Target, a PIN domain-containing protein from Thermococcus (possibly one domain of it): MRENTLLVVNTNVLFSFFGKSTTTRELIFLLSGRLISPKFAIEELYEHKNVIMKKARITPEDFESLISTLREHVMFVEEEFYAEFIPLALEITPDKDDVDFVALSLKINAPLWSNDKRLKEVDEIQVLTTKELLKILGIG

Parent sequence at the outset, an antibody Fv given as heavy chain (HC), then light chain (LC): VH: EVHLVESGGALVKPGGSLKLSCAASGFTIENSYKSWVRQTPDKRLEWVATIDSLLKFIYYPDSVKGQFTISRDNAKNTLYLQMSSLKSEDTAMYYCSIVDSNNMDYWGQGTSVTVSS VL: DVLMTQTPLSLPVSLGDQASISCKSSQSLLLSEDYTNLEWYLQKPGQSPKLLVYKVSNRYSGVPDRFSGSGSGTDFTLKISRVEAEDLGTYYCFQNLFNPYAFGGGTKLEIK

Structure prediction before any mutation:
């Protein structure tokens, strides 16, 4: 039986992709083909485009280029894919903004890569911080 | 030469326990994708446990969660399946399936478990 | 739970015939444009299952080119262009995207 280990990536981790020379960016490249996220996470990146560009000191053209690169390394899925798990995710998730990521994690029984401390309290899923992920991979 | 050899299958009574072994030779299991699959008498195949190669996470279907425990001993190059509270529906041929770090797919010959009163 | 339905349950053939085996999932297995984890196994009589095809259409090492996999979403097919005696046995499809990971019920390829 061949491996299909996937890792769900939340929006806060995706925001870190736009920073130059970040550990998150290097991990996203290393884990290319194993990363999955709700498609609405792209919409959230665009909603915060100006904040991201200002903080990362990048141009609108750089932002679009980084989005295009991100789409090459992370699989973005439609809500229909995990929708049946949204009711359970609403019950167990502290922050409504994280419900789609938790629902996707439940649907495919995959760990959620997030640095949000509150998500580690959701016992129904496995939550990995960037630091924990580095330790497991033998990098950090 | 590469081999996977399962052992430990037996006839047990309902409620009993059994520990299966899968000994690997010709490759190292430490960074491999390791699974147990059972085949029931009607020839249906069922996945029962996995240790992934990347994150070392352990996965079970709900049907055996809390009943079966997958483990390994890297020094002995051996995969295990600890089974408890056995029921008649656990009667099957148990195979180990391992994908090594070179993406080579190996299956053992199976070990037979019969749960009968 | 994702149900994997194979048809036919039994497929009698003559040597040299083309054979076609269907596998249907109760939910789409398509994650992204080119990413679907669907596998095909052959279990010959008295043997363990052996991998034939992975990711829908990729033949495993040593598998003859008379085997071809195709499909998308919920509908998948394994074709054997010219059946040989060593192809006889039971064929299983398998998905490992959704827990529980699941095999199809099997299709027995046998001589008529």
């Amino acid at each position: 039986m061949r491996e299909n280990t996937l890792l769900v990536v939340n929006t806060n981790v995706l925001f870190s992709f736009f920073g130059k020379s970040t550990t998150t960016r290097e991990l996203i490249f290393l884990l290319s083909g194993r990363l999955i996220s709700p498609k609405f996470a792209i919409e959230e990146l665009y909603e915060h485009k100006n904040v991201i560009m200002k903080k990362a000191r990048i141009t609108p053209e750089d932002f679009e280029s980084l989005i295009s690169t991100l789409r090459e390394h992370v699989m973005f899925v439609e809500e229909e894919f995990y929708a049946e798990f949204i009711p359970l995710a609403l019950e167990i998730t502290p922050d409504k903004d994280d419900v789609d990521f938790v629902a996707l994690s439940l649907k495919i029984n995959a760990p959620l890569w997030s640095n949000d401390k509150r998500l580690k309290e959701v016992d129904e899923i496995q939550v990995l911080t960037t630091k924990e992920l580095l330790k497991i991979l033998g990098i950090g | 030469e590469v081999h996977l050899v399962e052992s430990g299958g037996a006839l047990v009574k309902p409620g009993g326990s059994l520990k299966l072994s899968c000994a690997a030779s010709g490759f190292t299991i430490e960074n491999s994708y390791k699974s147990w699959v059972r085949q029931t008498p009607d020839k249906r195949l069922e996945w029962v446990a996995t240790i992934d190669s990347l994150l070392k996470f352990i996965y079970y279907p709900d049907s055996v969660k809390g009943q079966f425990t997958i483990s390994r001993d890297n020094a002995k190059n051996t995969l295990y399946l600890q089974m408890s509270s056995l029921k008649s529906e656990d009667t099957a041929m148990y195979y180990c399936s391992i994908v090594d770090s070179n993406n080579m797919d190996y299956w053992g010959q199976g070990t037979s478990v019969t749960v009968s009163s | 739970d994702v149900l994997m339905t194979q048809t036919p349950l039994s497929l009698p053939v003559s040597l040299g015939d083309q054979a076609s085996i269907s596998c249907k999932s109760s939910q789409s297995l398509l994650l992204s444009e080119d990413y679907t984890n669907l596998e095909w196994y052959l279990q010959k009589p008295g043997q363990s299952p052996k991998l034939l095809v992975y990711k829908v259409s990729n033949r495993y090492s040593g598998v003859p080119d008379r085997f071809s996999g195709s499909g998308s979403g919920t509908d998948f097919t394994l074709k054997i262009s010219r059946v040989e005696a060593e192809d006889l046995g039971t064929y299983y499809c398998f998905q490992n995207l959704f827990n529980p990971y699941a095999f199809g019920g099997g299709t027995k390829l046998e001589i008529k």

Every structure and every outcome described here is computed, not measured. Binder residues carry the prefix HC or LC and are numbered sequentially along each chain; residues without a prefix belong to the target.

The site centres on the target's first residues, M1 to T5, which lie between the two chains. HC Y33, S35, V37, W47 and S97 and LC Y41, F94 and F103 all touch M1, while LC E39 and N96 hold R2 and HC S53 holds E3. To one side, LC L31, L97 and F98 cover a greasy patch around F81; to the other, HC L54, L55 and F57 reach L31, I136 and P111.

### Mutant 1: HC S35I + HC S53D

HC S35 touches M1, and HC S53 hydrogen-bonds to E3 through both its backbone and its side chain. The double mutant is likely a far poorer binder than the parent sequence, which is kept. HC I35 only grazes R2, HC D53 holds nothing steadily, and HC Y33 loses M1 and E3. A plausible reason is that D53 sets a negative charge beside the negative E3, though the pair does not separate the two edits.

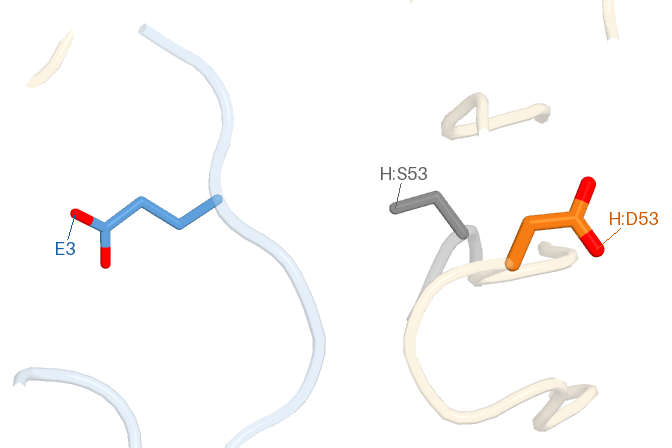
HC S53D beside target residue E3, with the old side chain in gray, the new one in orange and the target in blue. These views use one predicted model apiece and draw its polar contacts as dashes; the description keeps to bonds found in a majority of the models.

### Mutant 2: HC L54I + LC Y35F

HC L54 lies against L31, R34 and L137; LC Y35 hydrogen-bonds to N4 and rests on M75. The predicted interface of this mutant is about equal to that of the parent sequence, which stays in place. HC I54 keeps only R34, and LC F35 keeps M75 without the hydrogen bond. The ring at LC 35 probably matters more than its hydroxyl.

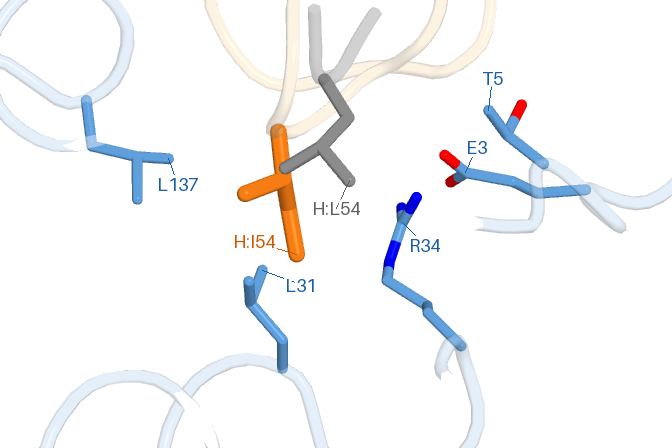
HC L54I with target residues E3, T5, L31, R34 and L137.

### Mutant 3: HC D105P + LC L97F

HC D105 makes marginal contact with M1 and R2, and LC L97 sits on F81. As a variant of the parent sequence, this mutant is predicted to be a much weaker binder, and it is set aside. Neither new residue can be placed with confidence, so the contacts do not explain the loss. The rigidity of proline and the extra bulk of phenylalanine are both possible causes.

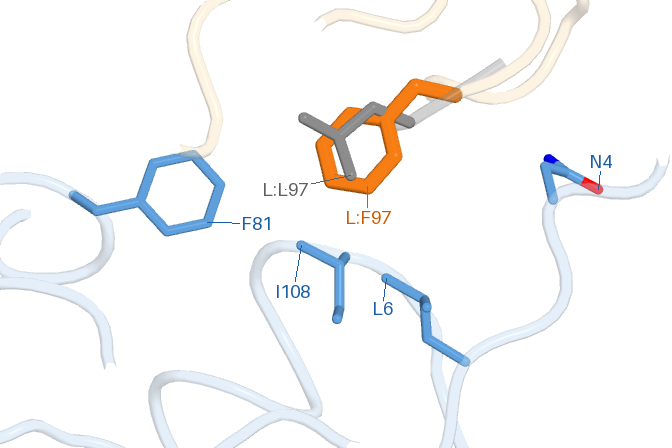
LC L97F with target residues N4, L6, F81 and I108.

### Mutant 4: HC D52N + LC Y54I

HC D52 hydrogen-bonds to T5 but lies close to E3, which has the same charge; LC Y54 rests on R2. When both edits are put into the binder, predicted affinity for the target falls steeply, and the parent sequence is retained. HC N52 touches E3 and T5 only lightly, LC I54 still meets R2, and HC V37 loses M1. These modest changes do not account for so large a drop.

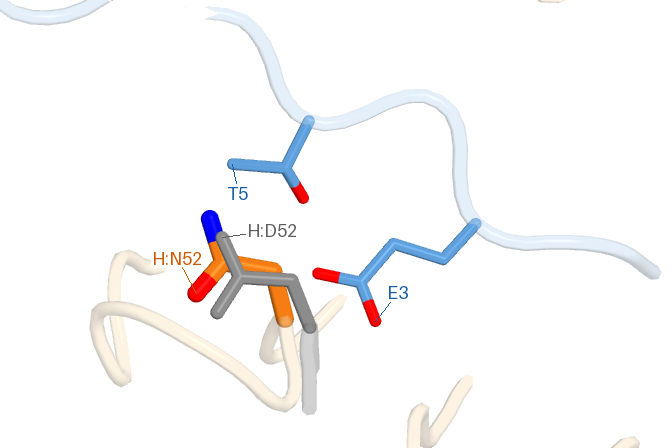
HC D52N with target residues E3 and T5.

### Mutant 5: LC L31F + LC N99T

LC L31 nestles among I36, M75 and F81, and LC N99 lies against N109. Next to the parent sequence, this mutant is expected to bind the target worse, and it is not carried forward. LC F31 keeps all three contacts and adds L6, and LC T99 hydrogen-bonds to N109, while LC S32 loses M75. The contacts look no poorer overall; the larger ring may fit at a cost they do not show.

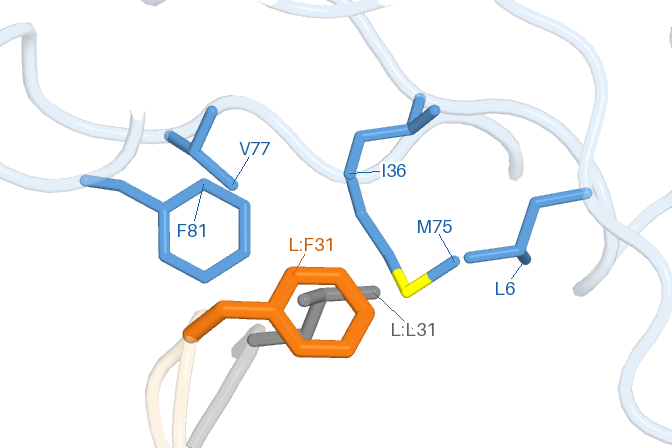
LC L31F with target residues L6, I36, M75, V77 and F81.

### Mutant 6: HC L55E + LC Y35A

HC L55 rests on I136; LC Y35 hydrogen-bonds to N4 and covers M75. The mutant is likely a far poorer binder than the parent sequence, which remains the basis for further edits. Neither replacement has a reliable modelled position. Glutamate puts a charge where leucine met a hydrophobic side chain, and alanine removes a whole ring; either could plausibly be costly.

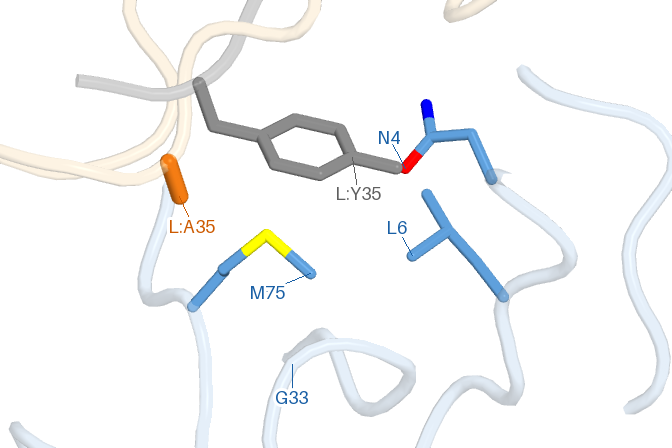
LC Y35A with target residues N4, L6, G33 and M75.

### Mutant 7: HC D52N + HC L54I

HC D52 bonds to T5 near the like-charged E3, and HC L54 covers L31, R34 and L137. The predicted interface of this mutant is better than that of the parent sequence, and both edits are carried forward. The new side chains themselves touch little: HC N52 grazes E3 and HC I54 grazes I136. Elsewhere, HC L55 reaches L128 and LC Y35 reaches L6, while LC N37 loses N4. Removing a negative charge near E3 may help, but D52N also appears in the much weaker mutant 4, so the benefit is not isolated.

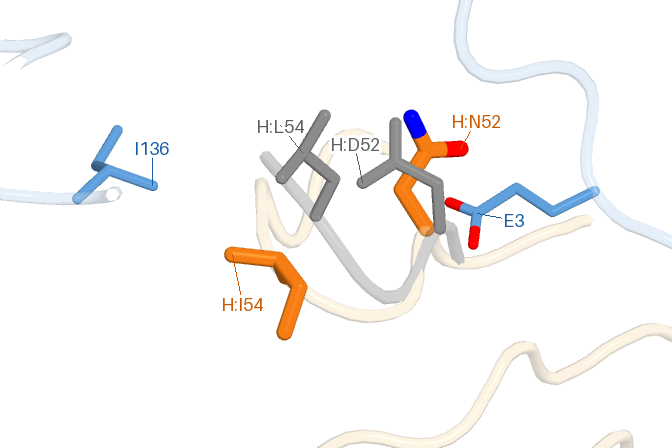
HC D52N and HC L54I near target residues E3 and I136, with the old binder laid onto the new pose.

### Mutant 8: HC F57N + LC F98L

HC F57 touches P111, Q126 and L128; LC F98 covers F81, K107 and I108. As a variant of the parent sequence, this mutant is predicted to be a stronger binder, and it becomes the new parent. HC N57 keeps P111 and Q126, and LC L98 keeps F81. HC D105 now hydrogen-bonds to the backbone of M1 and LC Q27 to E84, although HC S97 loses its bond to M1. Asparagine may suit the polar Q126, but the two edits are not separated.

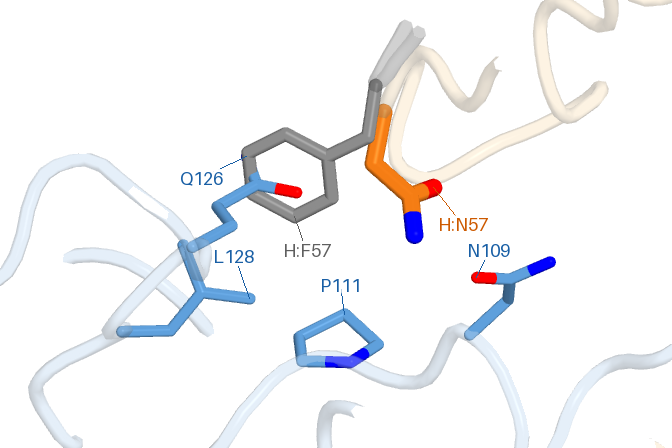
HC F57N with target residues N109, P111, Q126 and L128.

### Mutant 9: HC N103D + LC N99Q

HC N103 makes a backbone hydrogen bond to R2. LC N99 hydrogen-bonds to N109 and to the backbones of L106 and K107. When both edits are put into the binder, predicted affinity for the target rises, and both are kept. HC D103 retains the backbone bond and adds a salt bridge with R2. LC Q99 keeps N109 but gives up L106 and K107, and HC Y33 gains a hydrogen bond to N4. The new pairing of opposite charges at R2 is a likely contributor.

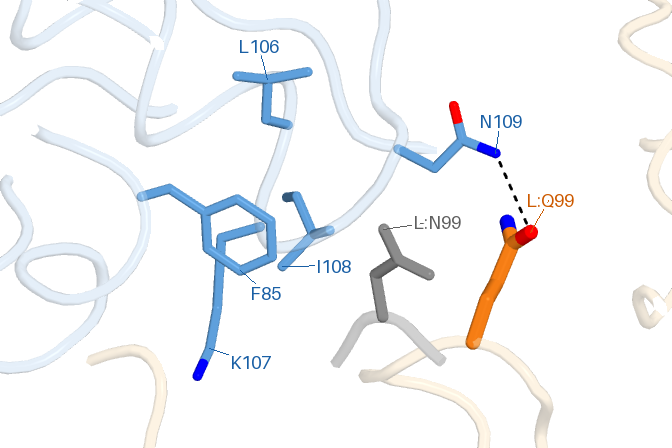
LC N99Q with target residues F85, L106, K107, I108 and N109.

### Mutant 10: LC L31I + LC E39T

LC L31 now touches L6, V77 and F81, while the LC E39 side chain hydrogen-bonds to the backbone of R2. Next to the parent sequence, this mutant is expected to bind the target worse, and it is dropped. LC I31 meets I36, M75, V77 and F81, but LC T39 only brushes R2, and HC D105 and LC Y41 lose their bonds to M1. Threonine is shorter than glutamate and lacks the charge that complements R2, which may explain part of the loss.

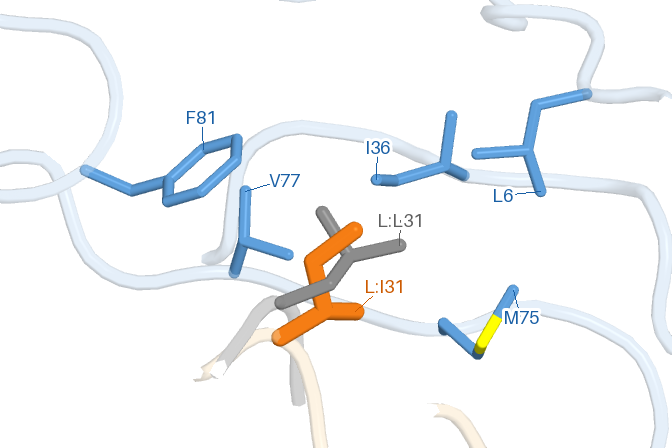
LC L31I with target residues L6, I36, M75, V77 and F81.

### Mutant 11: HC S53D + LC L98N

HC S53 holds E3 with two hydrogen bonds, and LC L98 covers F81 and K107. The mutant is likely a far poorer binder than the parent sequence, which is unchanged. Neither new side chain settles into a trustworthy position. As in mutant 1, where S53D had a different partner, aspartate probably repels E3; the part played by L98N remains open.

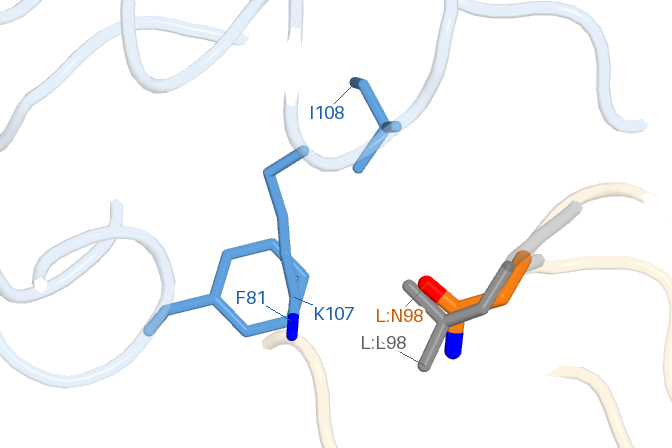
LC L98N with target residues F81, K107 and I108.

### Mutant 12: LC F94Y + LC L98D

LC F94 touches M1, and LC L98 again covers F81 and K107. The predicted interface of this mutant is far worse than that of the parent sequence, which is retained. Both replacements are modelled too uncertainly for their contacts to be read. A charged aspartate is probably a poor partner for F81, even with the positive K107 nearby.

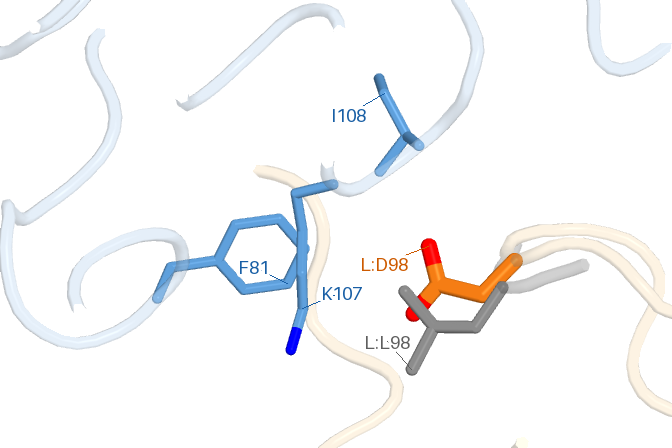
LC L98D with target residues F81, K107 and I108, the variant laid onto the earlier design's pose.

### Mutant 13: HC Y33F + HC D105G

HC Y33 lies along M1, R2, E3 and N4 and hydrogen-bonds to N4; the HC D105 side chain bonds to the backbone of M1. As a variant of the parent sequence, this mutant is predicted to be an about equally effective binder, and it does not replace the parent. HC F33 keeps all four neighbours without the hydrogen bond, and HC G105 makes no lasting contact. The aromatic ring at HC 33 seems to matter more than its hydroxyl.

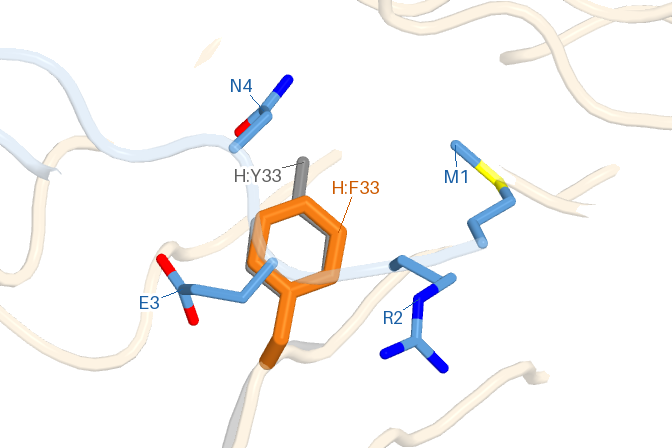
HC Y33F with target residues M1, R2, E3 and N4.

### Mutant 14: HC I54M + LC Y35G

HC I54 touches E3, T5 and R34, and LC Y35 covers L6 and M75. When both edits are put into the binder, predicted affinity for the target falls, and the parent sequence stands. HC M54 turns to L31 and L137, LC G35 barely meets M75, and HC Y33 loses N4. Glycine has no side chain to cover the hydrophobic L6 and M75, a likely part of the cost.

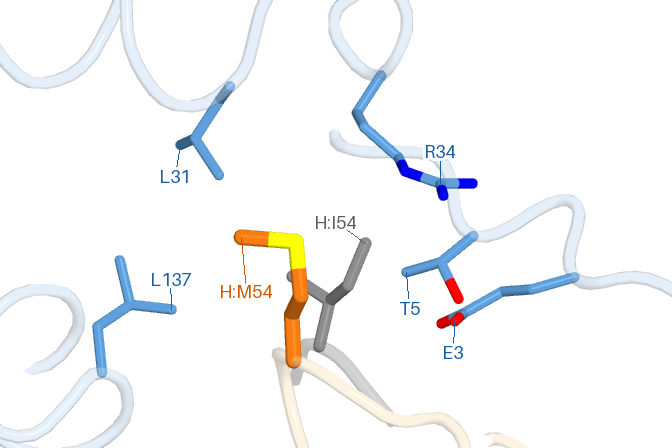
HC I54M with target residues E3, T5, L31, R34 and L137.

### Mutant 15: HC Y33W + LC E39Y

HC Y33 touches M1 through N4 and bonds to N4; LC E39 bonds to the backbone of R2. Next to the parent sequence, this mutant is expected to bind the target worse, and it is not adopted. HC W33 bonds to the backbone of R2 but loses M1, and LC Y39 touches R2 without a hydrogen bond. HC D105 and LC Y41 also let go of M1. Losing the negative charge beside R2 may contribute, as in mutant 10.

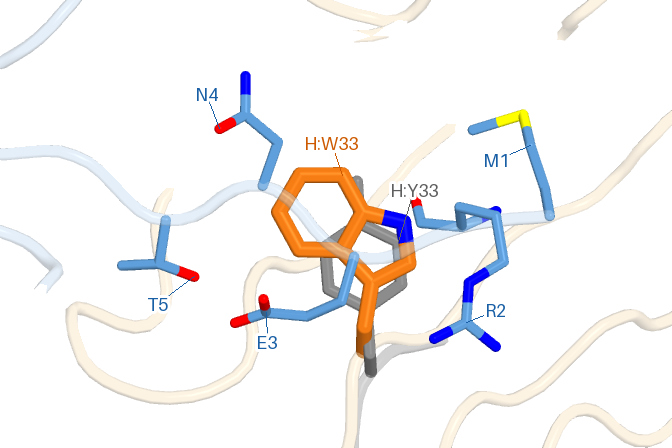
HC Y33W with target residues M1, R2, E3, N4 and T5.

### The overall best

Mutant 9 remains the best design and is predicted to bind far better than the starting one. It carries HC D52N, L54I, F57N and N103D with LC F98L and N99Q.

Final design, HC then LC: VH: EVHLVESGGALVKPGGSLKLSCAASGFTIENSYKSWVRQTPDKRLEWVATINSILKNIYYPDSVKGQFTISRDNAKNTLYLQMSSLKSEDTAMYYCSIVDSNDMDYWGQGTSVTVSS VL: DVLMTQTPLSLPVSLGDQASISCKSSQSLLLSEDYTNLEWYLQKPGQSPKLLVYKVSNRYSGVPDRFSGSGSGTDFTLKISRVEAEDLGTYYCFQNLLQPYAFGGGTKLEIK

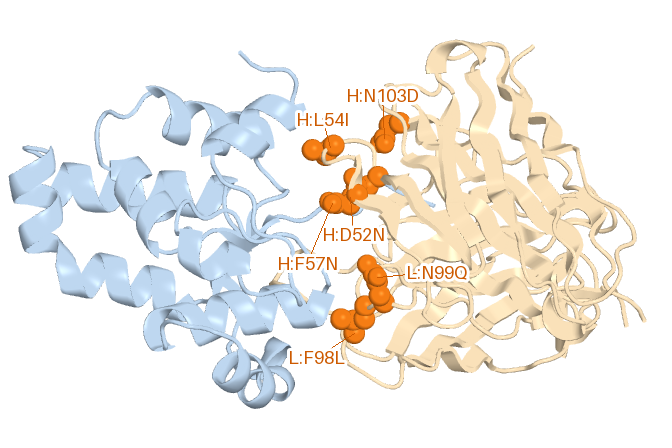
The whole final complex, with the target in pale blue, the binder in pale orange and the side chains that differ from the start as orange spheres.

### What this target wants from a binder

The predictions favor a binder that encloses the target's first five residues and matches their charges. R2 calls for acidic partners: HC D103 and LC E39 fill that role, and both replacements of E39 come in weaker pairs. E3 calls for the opposite caution. Serine suits HC 53, whereas aspartate there accompanies a large predicted loss twice; neutral asparagine at HC 52 is promising but unproven alone.

Aromatic rings serve best at HC 33, where tyrosine and phenylalanine look interchangeable and tryptophan comes in a weaker pair, and at LC 35, where alanine and glycine both accompany losses. Around F81, leucine is the safest choice at LC 31 and LC 98: phenylalanine and isoleucine at LC 31 appear only in weaker pairs, and polar or charged residues at LC 98 only in much weaker ones. HC 55 also seems to need a hydrophobic side chain, while HC 57 accepts asparagine. Since every mutant pairs two edits, these preferences are inferences, firmest where a residue fares alike with different partners.